# Fitting a nanobody to a helical face of an EthD family reductase

A protein surface that mixes nonpolar and charged side chains poses a double problem. A binder has to cover the greasy parts closely, yet any polar group that it shields from water needs a new partner. The site studied here, on an EthD family reductase from Agromyces, was of this kind, with leucines and alanine lying among threonines, aspartates and a lysine on two helical stretches.

Target sequence: MDEVKLSLIIEVPARPVEFESAFPALLDLAGTMPGLLRIETARIFPCRDGSPSPVHRTLDLYFDSYRTASRATDTPLAKTFFDGLTGAGGRFTRLLGHVETHATACAVPSGMQWPAREAALAGQAA

Starting nanobody: EVQLVESGGGLVQAGGSLRLSCVASGITISGEILAWYRQPPGNERDWVATIFGGITSYADSVKGRFTVSRDNAKNTLYLQMNSLEPEDTATYYCWDYNSAIWGQGTLVTVSS

The predicted pose of the binder on its target:
């Protein structure tokens, strides 16, 4: 089973404070989407040179399949969410993608370096 | 027990207006996701509009003609229907997301 996520890349709105005051209710609406596994959101830091990022927030909605994501986003509650996001001044890009999870080795104990490739694979197998 | 009771339906000529009411008991509507649906004769229920806090959304077929609102003091949901067309003829239901309760419906008939 490959998870699918709907990613929203939300541009900086004209009135960020007003957008942020509305955002909790938008998260509540997103949470009503059928088959939703989880939500992740991030406020985006300024660029490293201190200039504003063109992106204000990312919002990721996770589903267990493409079919589930497609059906969930084609519902009245999903439409209410997208209309609410736009009505709060949010401009956004929608991206639907397969989630690919890379398992990593256990953390190296304090005072040790990350083991070589062969050792890390043996540690995972043990 | 959650109850939703619709009223305000009736016979109206095309181009006319009606306001539907849905009085709620057993819940406080101010914190609810509430919706209007309609069922045309012999057809499935179709979504019409949703309200949650300050957020509203409408089906394309009614956008610009219908307005959903609420009065928290009266615990009542409203649907203002303007520029009515014969295709708007249906039984109109209010619906509460959290309880999954439907009202009994109110019939709207739009004559040409």
């Amino acid at each position: 089973m490959d998870e699918v996520k709907l990613s929203l890349i939300i541009e900086v709105p004209a009135r960020p404070v007003e957008f942020e005051s509305a955002f909790p209710a938008l998260l509540d609406l997103a949470g009503t989407m059928p088959g939703l596994l989880r939500i992740e959101t991030a406020r985006i830091f300024p660029c490293r040179d201190g200039s504003p990022s063109p992106v204000h927030r990312t919002l990721d909605l996770y589903f267990d399949s493409y079919r589930t994501a497609s059906r969930a986003t084609d519902t009245p509650l999903a439409k209410t969410f997208f209309d609410g996001l736009t009505g709060a001044g949010g401009r956004f890009t929608r991206l639907l993608g397969h989630v690919e999870t890379h398992a990593t080795a256990c953390a190296v104990p304090s005072g040790m370096q990350w083991p070589a490739r062969e050792a890390a694979l043996a540690g995972q197998a043990a | 027990e959650v109850q939703l009771v619709e009223s305000g339906g009736g016979l109206v000529q095309a181009g006319g207006s009606l306001r539907l009411s849905c009085v709620a008991s057993g819940i406080t509507i101010s914190g609810e996701i509430l919706a209007w649906y309609r069922q045309p004769p012999g057809n499935e229920r179709d979504w019409v509009a949703t309200i949650f806090g300050g957020i509203t959304s409408y089906a394309d077929s009614v956008k610009g003609r219908f307005t959903v609102s609420r009065d928290n003091a009266k615990n009542t949901l409203y649907l203002q229907m303007n520029s009515l067309e014969p295709e708007d003829t249906a039984t109109y239901y209010c619906w509460d997301y959290n309880s999954a309760i439907w009202g009994q419906g109110t019939l709207v008939t739009v004559s040409s």

All structures and binding outcomes described here were predicted by a computer model, and none was measured. Residues are numbered sequentially along each chain, without an antibody numbering scheme.

In the starting model, the nanobody's CDR2 loop spanned both stretches. Its F52 lay against target A25, D28 and L29, and its I55 against target A25, L26, L29 and G84, while its T50 and S57 hydrogen-bonded to target T80 and D83, respectively. Around this loop, binder I33 met target L29, binder W47 met target P76 and K79, and binder Y97 met target T32 and L77. Each mutant was built from and compared with the best design so far, called the reference.

## CDR2 across the helices

The first mutant, T56F, reduced predicted binding and was dropped. Binder T56 had only grazed target D83, and with phenylalanine there the nanobody could not be placed reliably on the target. So faint an original contact did not explain the loss.

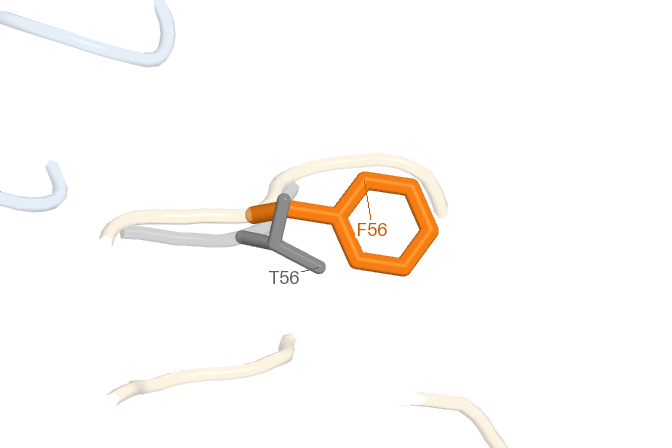
The T56F change, with no target residue near enough to draw; close-ups show the old side chain in gray, the new one in orange and any target residues in blue. Only one of the repeated predictions is pictured each time, with dashes for its possible hydrogen bonds; only those that persist from model to model count as bonds in the text.

F52Y produced a large predicted gain and became the reference. Tyrosine kept the phenylalanine's packing against target A25, D28 and L29 and added a hydrogen bond to D28. Elsewhere, binder W95 settled against target L77. The two rings differ only by a hydroxyl, so the likely benefit was a polar partner for the aspartate at no cost in nonpolar coverage.

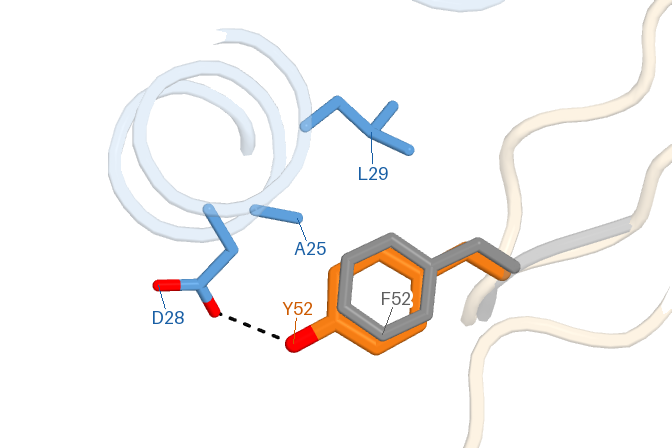
F52Y beside target A25, D28 and L29.

With T50V+T56Y+Y58H, predicted binding was greatly reduced, and the reference stood. Valine has threonine's shape but no hydroxyl, and binder V50 touched target P76, L77 and T80 while giving up the hydrogen bond to T80. The new Y56 and H58 only brushed the target. Binder D60 gained a salt bridge to target K79, but binder I55 and W95 lost contact with target G84 and L77, respectively. The missing hydrogen bond and lost packing may have outweighed the new contacts, although no single change could be blamed.

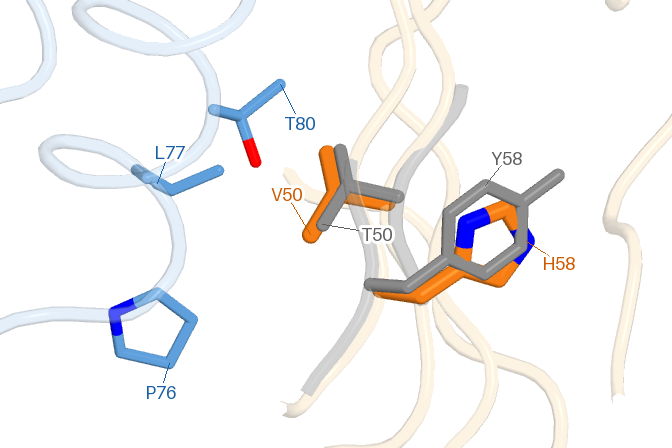
T50V and Y58H, shown with target P76, L77 and T80.

## The loops around target A25 to T32

E32Q+Y52H+Y97H improved predicted binding, and all three changes were carried forward. Binder H52 preserved both the packing on target A25, D28 and L29 and the hydrogen bond to D28, as suits a flat ring that can donate a hydrogen bond. Binder H97 lay against target T32 and L77, as the tyrosine had, and binder position 32 made no lasting contact before or after. Since the contacts stayed the same, they did not reveal the source of the gain.

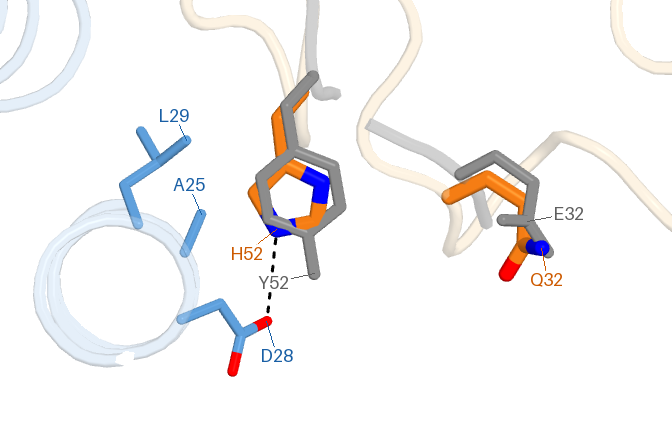
Y52H and E32Q, shown with target A25, D28 and L29.

I33V+T50S+S57T brought a large predicted loss and was set aside. In the reference, binder I33 had rested on target L29, while binder T50 and S57 had hydrogen-bonded to target T80 and D83. The mutant had no dependable binding mode. Each change added or removed just one carbon, which suggested that at least part of this region fitted too closely for even conservative swaps.

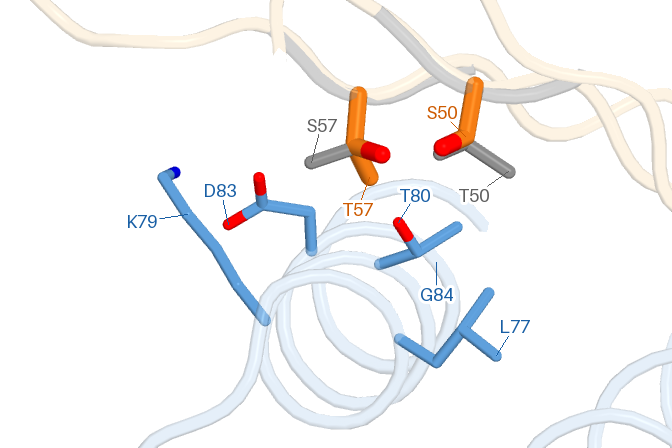
S57T and T50S laid onto the reference pose, near target L77, K79, T80, D83 and G84.

G53Y+A100D gave a predicted gain and became the new reference. Binder G53 had made no persistent contact, whereas Y53 leaned against target A25. Binder position 100 stayed out of steady contact as either alanine or aspartate. A small alanine leaves room for a ring to lie close to a helix, so the added packing was a plausible cause, but the two changes were never tested apart.

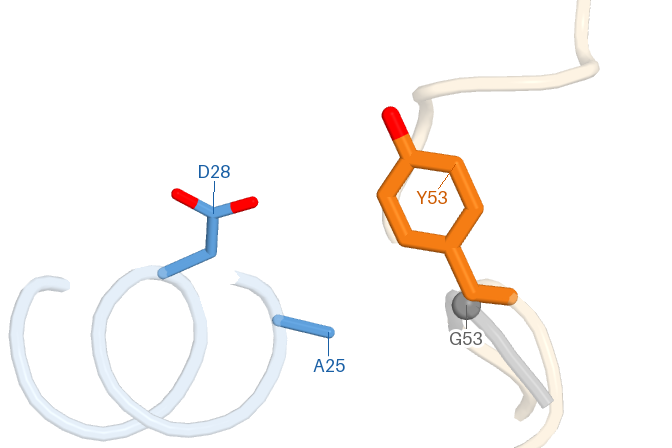
G53Y beside target A25 and D28.

For Y53T+I55M, predicted binding was sharply reduced, and neither change was kept. Binder T53 still touched target A25. Binder M55 retained target A25, L26 and G84 and reached A22, but it no longer met L29. A flexible methionine may have filled the space between the leucines less well than branched isoleucine, though removing the ring at position 53 could also have mattered.

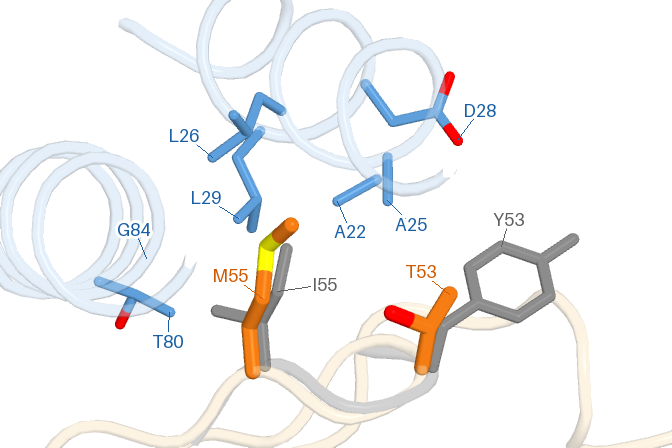
I55M and Y53T among target residues including A22, A25, L26, L29 and G84.

## The CDR3 edge and the leucine patch

S30K+H97A left predicted binding essentially unchanged, so the reference was retained. Binder position 30 had no stable contact in either form. Binder H97 had packed against target T32 and L77, while A97 only skimmed L77. That packing apparently contributed little, unless the lysine made up for its loss.

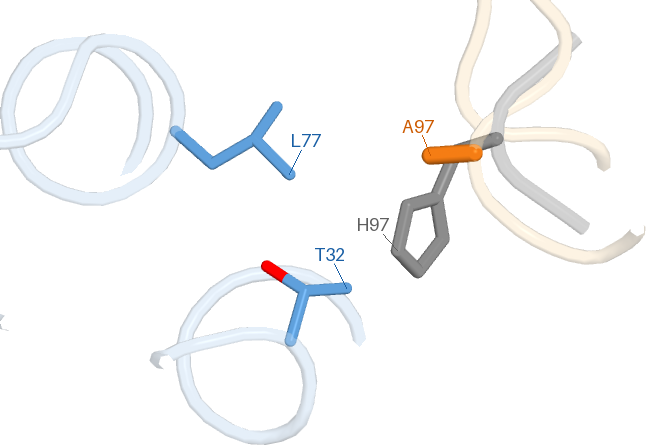
H97A beside target T32 and L77.

I33H+I55L+Y58T caused a large predicted loss and was discarded. Binder I33 and I55 had both covered target L29, while binder Y58 had only a glancing contact with target K79. No trustworthy complex emerged for the mutant. A polar histidine beside the target's leucine, or different branching at position 55, could have disturbed the nonpolar fit, but these effects could not be separated.

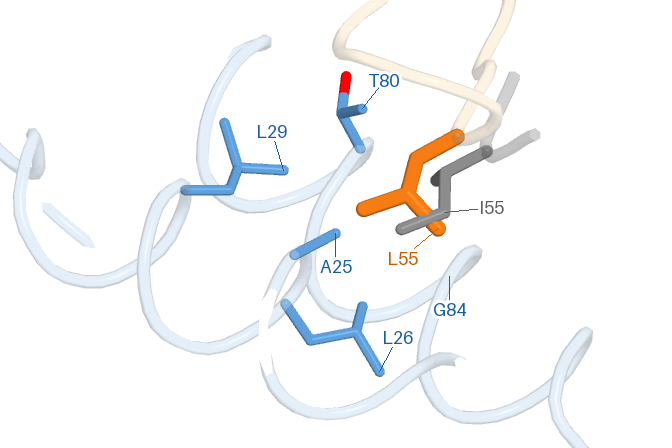
I55L with target A25, L26, L29, T80 and G84.

On its own, H97F reduced predicted binding, and histidine stayed. Phenylalanine met the same target residues, T32 and L77, so the contacts offered no explanation. Given that alanine had been tolerated, this edge position seemed to have little use for more hydrophobic bulk.

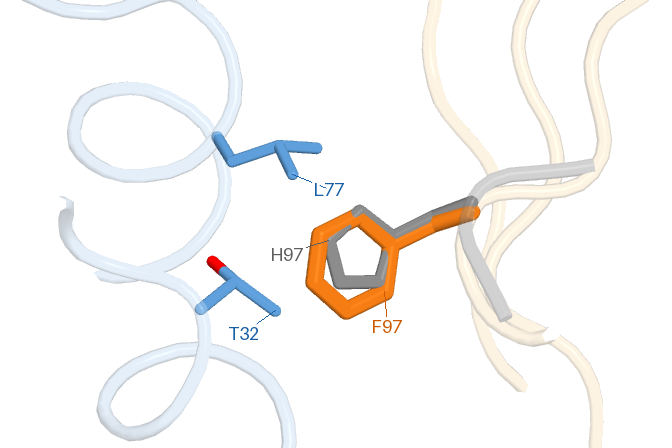
H97F beside target T32 and L77.

## The CDR2 turn over target D28 and L29

H52R led to a large predicted loss and was not adopted. Binder H52 had combined packing on target A25, D28 and L29 with a hydrogen bond to D28, whereas the placement of the arginine mutant was uncertain. Arginine often pairs well with aspartate, but its long, flexible chain probably suited this spot less than a ring did.

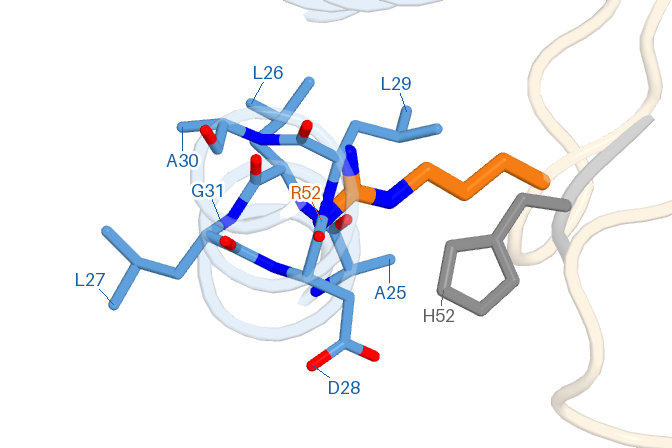
H52R laid onto the reference pose, along target A25 to G31, including D28 and L29.

Predicted binding for I55T+T56I was much reduced, leaving the reference in place. Binder I55 had bridged target A25, L26, L29 and G84, while binder T56 had scarcely reached target D83. The mutant gave no reliable arrangement to inspect. A smaller, polar threonine would be expected to cover the leucines poorly, but position 56 was also suspect, since T56F alone had produced a predicted loss.

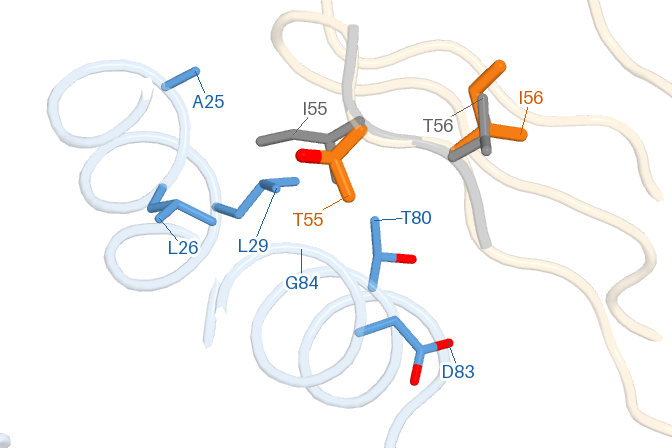
I55T and T56I laid onto the reference pose, with target A25, L26, L29, T80, D83 and G84.

H52L greatly reduced predicted binding and was rejected. Leucine still lay against the nonpolar target residues A25 and L29, but both the packing and the hydrogen bond with D28 disappeared. Binder W95 also parted from target L77. Together with F52Y, this suggested that nonpolar contact was only part of the job at position 52, and that engaging the aspartate mattered too.

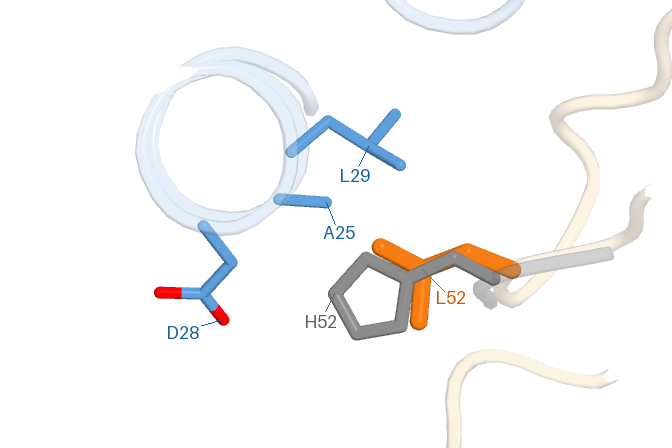
H52L beside target A25, D28 and L29.

## The CDR2 flanks along target K79 to G84

With Y58W, predicted binding stayed about level, and the reference kept its tyrosine. Binder Y58 had lightly touched target K79, and W58 formed a backbone hydrogen bond to that residue. A new hydrogen bond at an interface rim may simply replace one made with water, which could be why it brought no advantage.

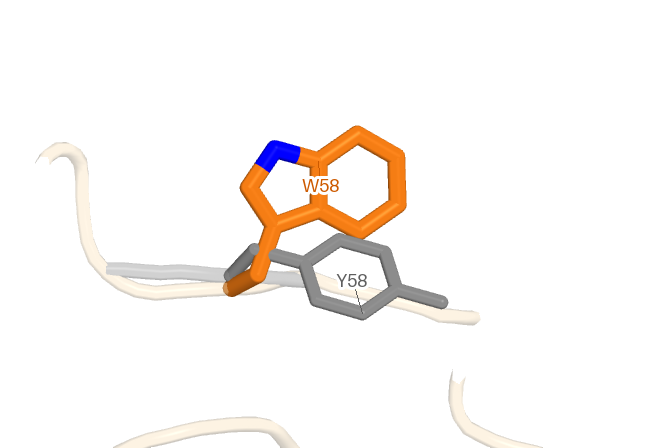
The Y58W change, with no target residue near enough to draw.

T50S+I55K+S57T resulted in a steep predicted loss and went no further. Binder T50 and S57 had rested on target T80, with S57 hydrogen-bonded to target D83, and binder I55 had covered the neighboring leucine patch. The mutant could not be positioned with confidence. Burying a charged lysine among leucines would probably be costly, but T50S and S57T had also appeared in an earlier large loss, so the blame could not rest on I55K alone.

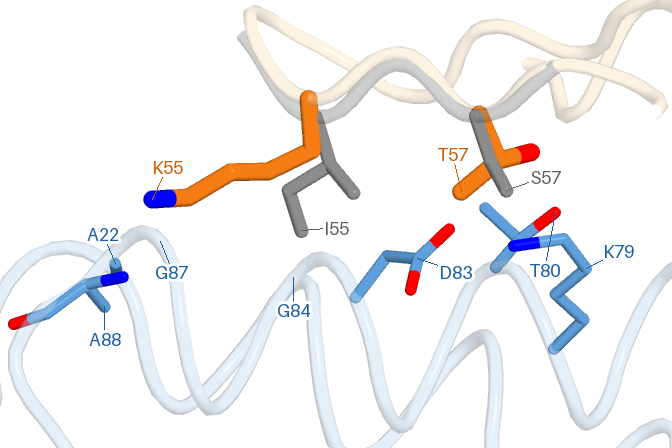
I55K and S57T laid onto the reference pose, near target residues including A22, T80, D83 and G84.

Y53H+S57R+Y58W strongly reduced predicted binding, so the reference held. Binder Y53 had covered target A25, and binder S57 had fitted against target T80 and D83. No clear binding geometry was found after the changes. Because Y58W alone had been neutral, suspicion fell on the other two, and an arginine may have been too large for the serine's space.

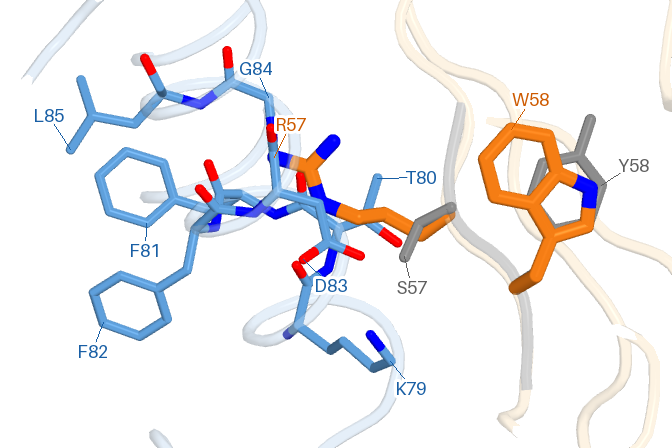
S57R and Y58W laid onto the reference pose, along target K79 to L85, including T80 and D83.

S57D+Y58W gave a large predicted loss and was not carried forward. The hydrogen bond from binder S57 to target D83 had been part of a well-defined complex, while this mutant had no convincing placement. The neutral result for Y58W pointed to S57D as the likely cause. Aspartate would have replaced a hydrogen-bond donor with a negative charge facing the target's own carboxylate.

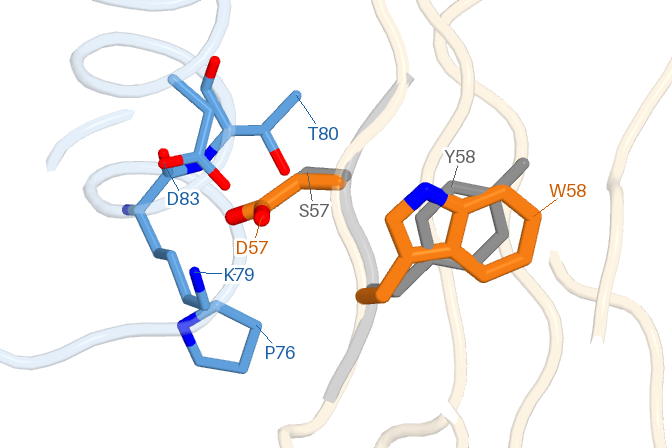
S57D and Y58W laid onto the reference pose, with target P76, K79, T80 and D83.

## The whole interface

The best design overall carried E32Q+F52H+G53Y+Y97H+A100D relative to the start. Its predicted binding was greatly improved, and its interface was modelled with confidence.

Final nanobody: EVQLVESGGGLVQAGGSLRLSCVASGITISGQILAWYRQPPGNERDWVATIHYGITSYADSVKGRFTVSRDNAKNTLYLQMNSLEPEDTATYYCWDHNSDIWGQGTLVTVSS

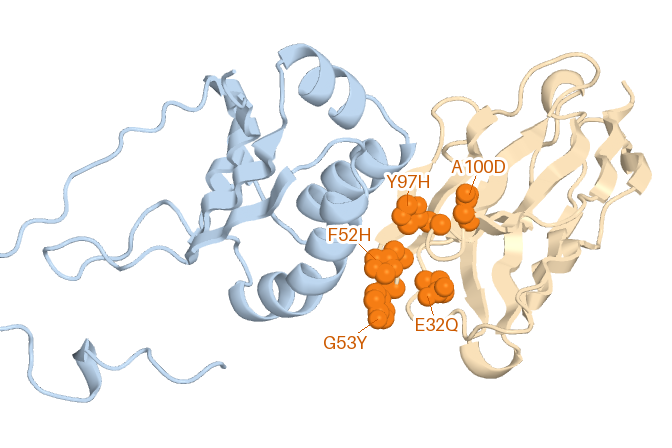
The final complex, with the target in pale blue, the binder in pale orange and side chains that differ from the start as orange spheres.

The predictions favored a binder that used CDR2 to cover the target's leucines while offering hydrogen bonds to the aspartates beside them. The clearest preference was at binder position 52, for a ring able to donate a hydrogen bond to target D28, either histidine or tyrosine. Binder position 57 appeared to need a small, neutral donor such as serine facing target D83. Evidence from combined changes also supported isoleucine at binder positions 33 and 55 over target L29, threonine at 50 against target T80, and tyrosine at 53 over target A25.

Binder W47 and W95 completed the contact around target P76, L77 and K79, though neither was varied. Binder positions 58 and 97 allowed some latitude, accepting tryptophan and alanine, respectively. The predictions argued against arginine or leucine at binder position 52 and phenylalanine at 56 or 97. Less directly, they also argued against a charged side chain at 57 and against altering the shape or polarity of the isoleucine at 55.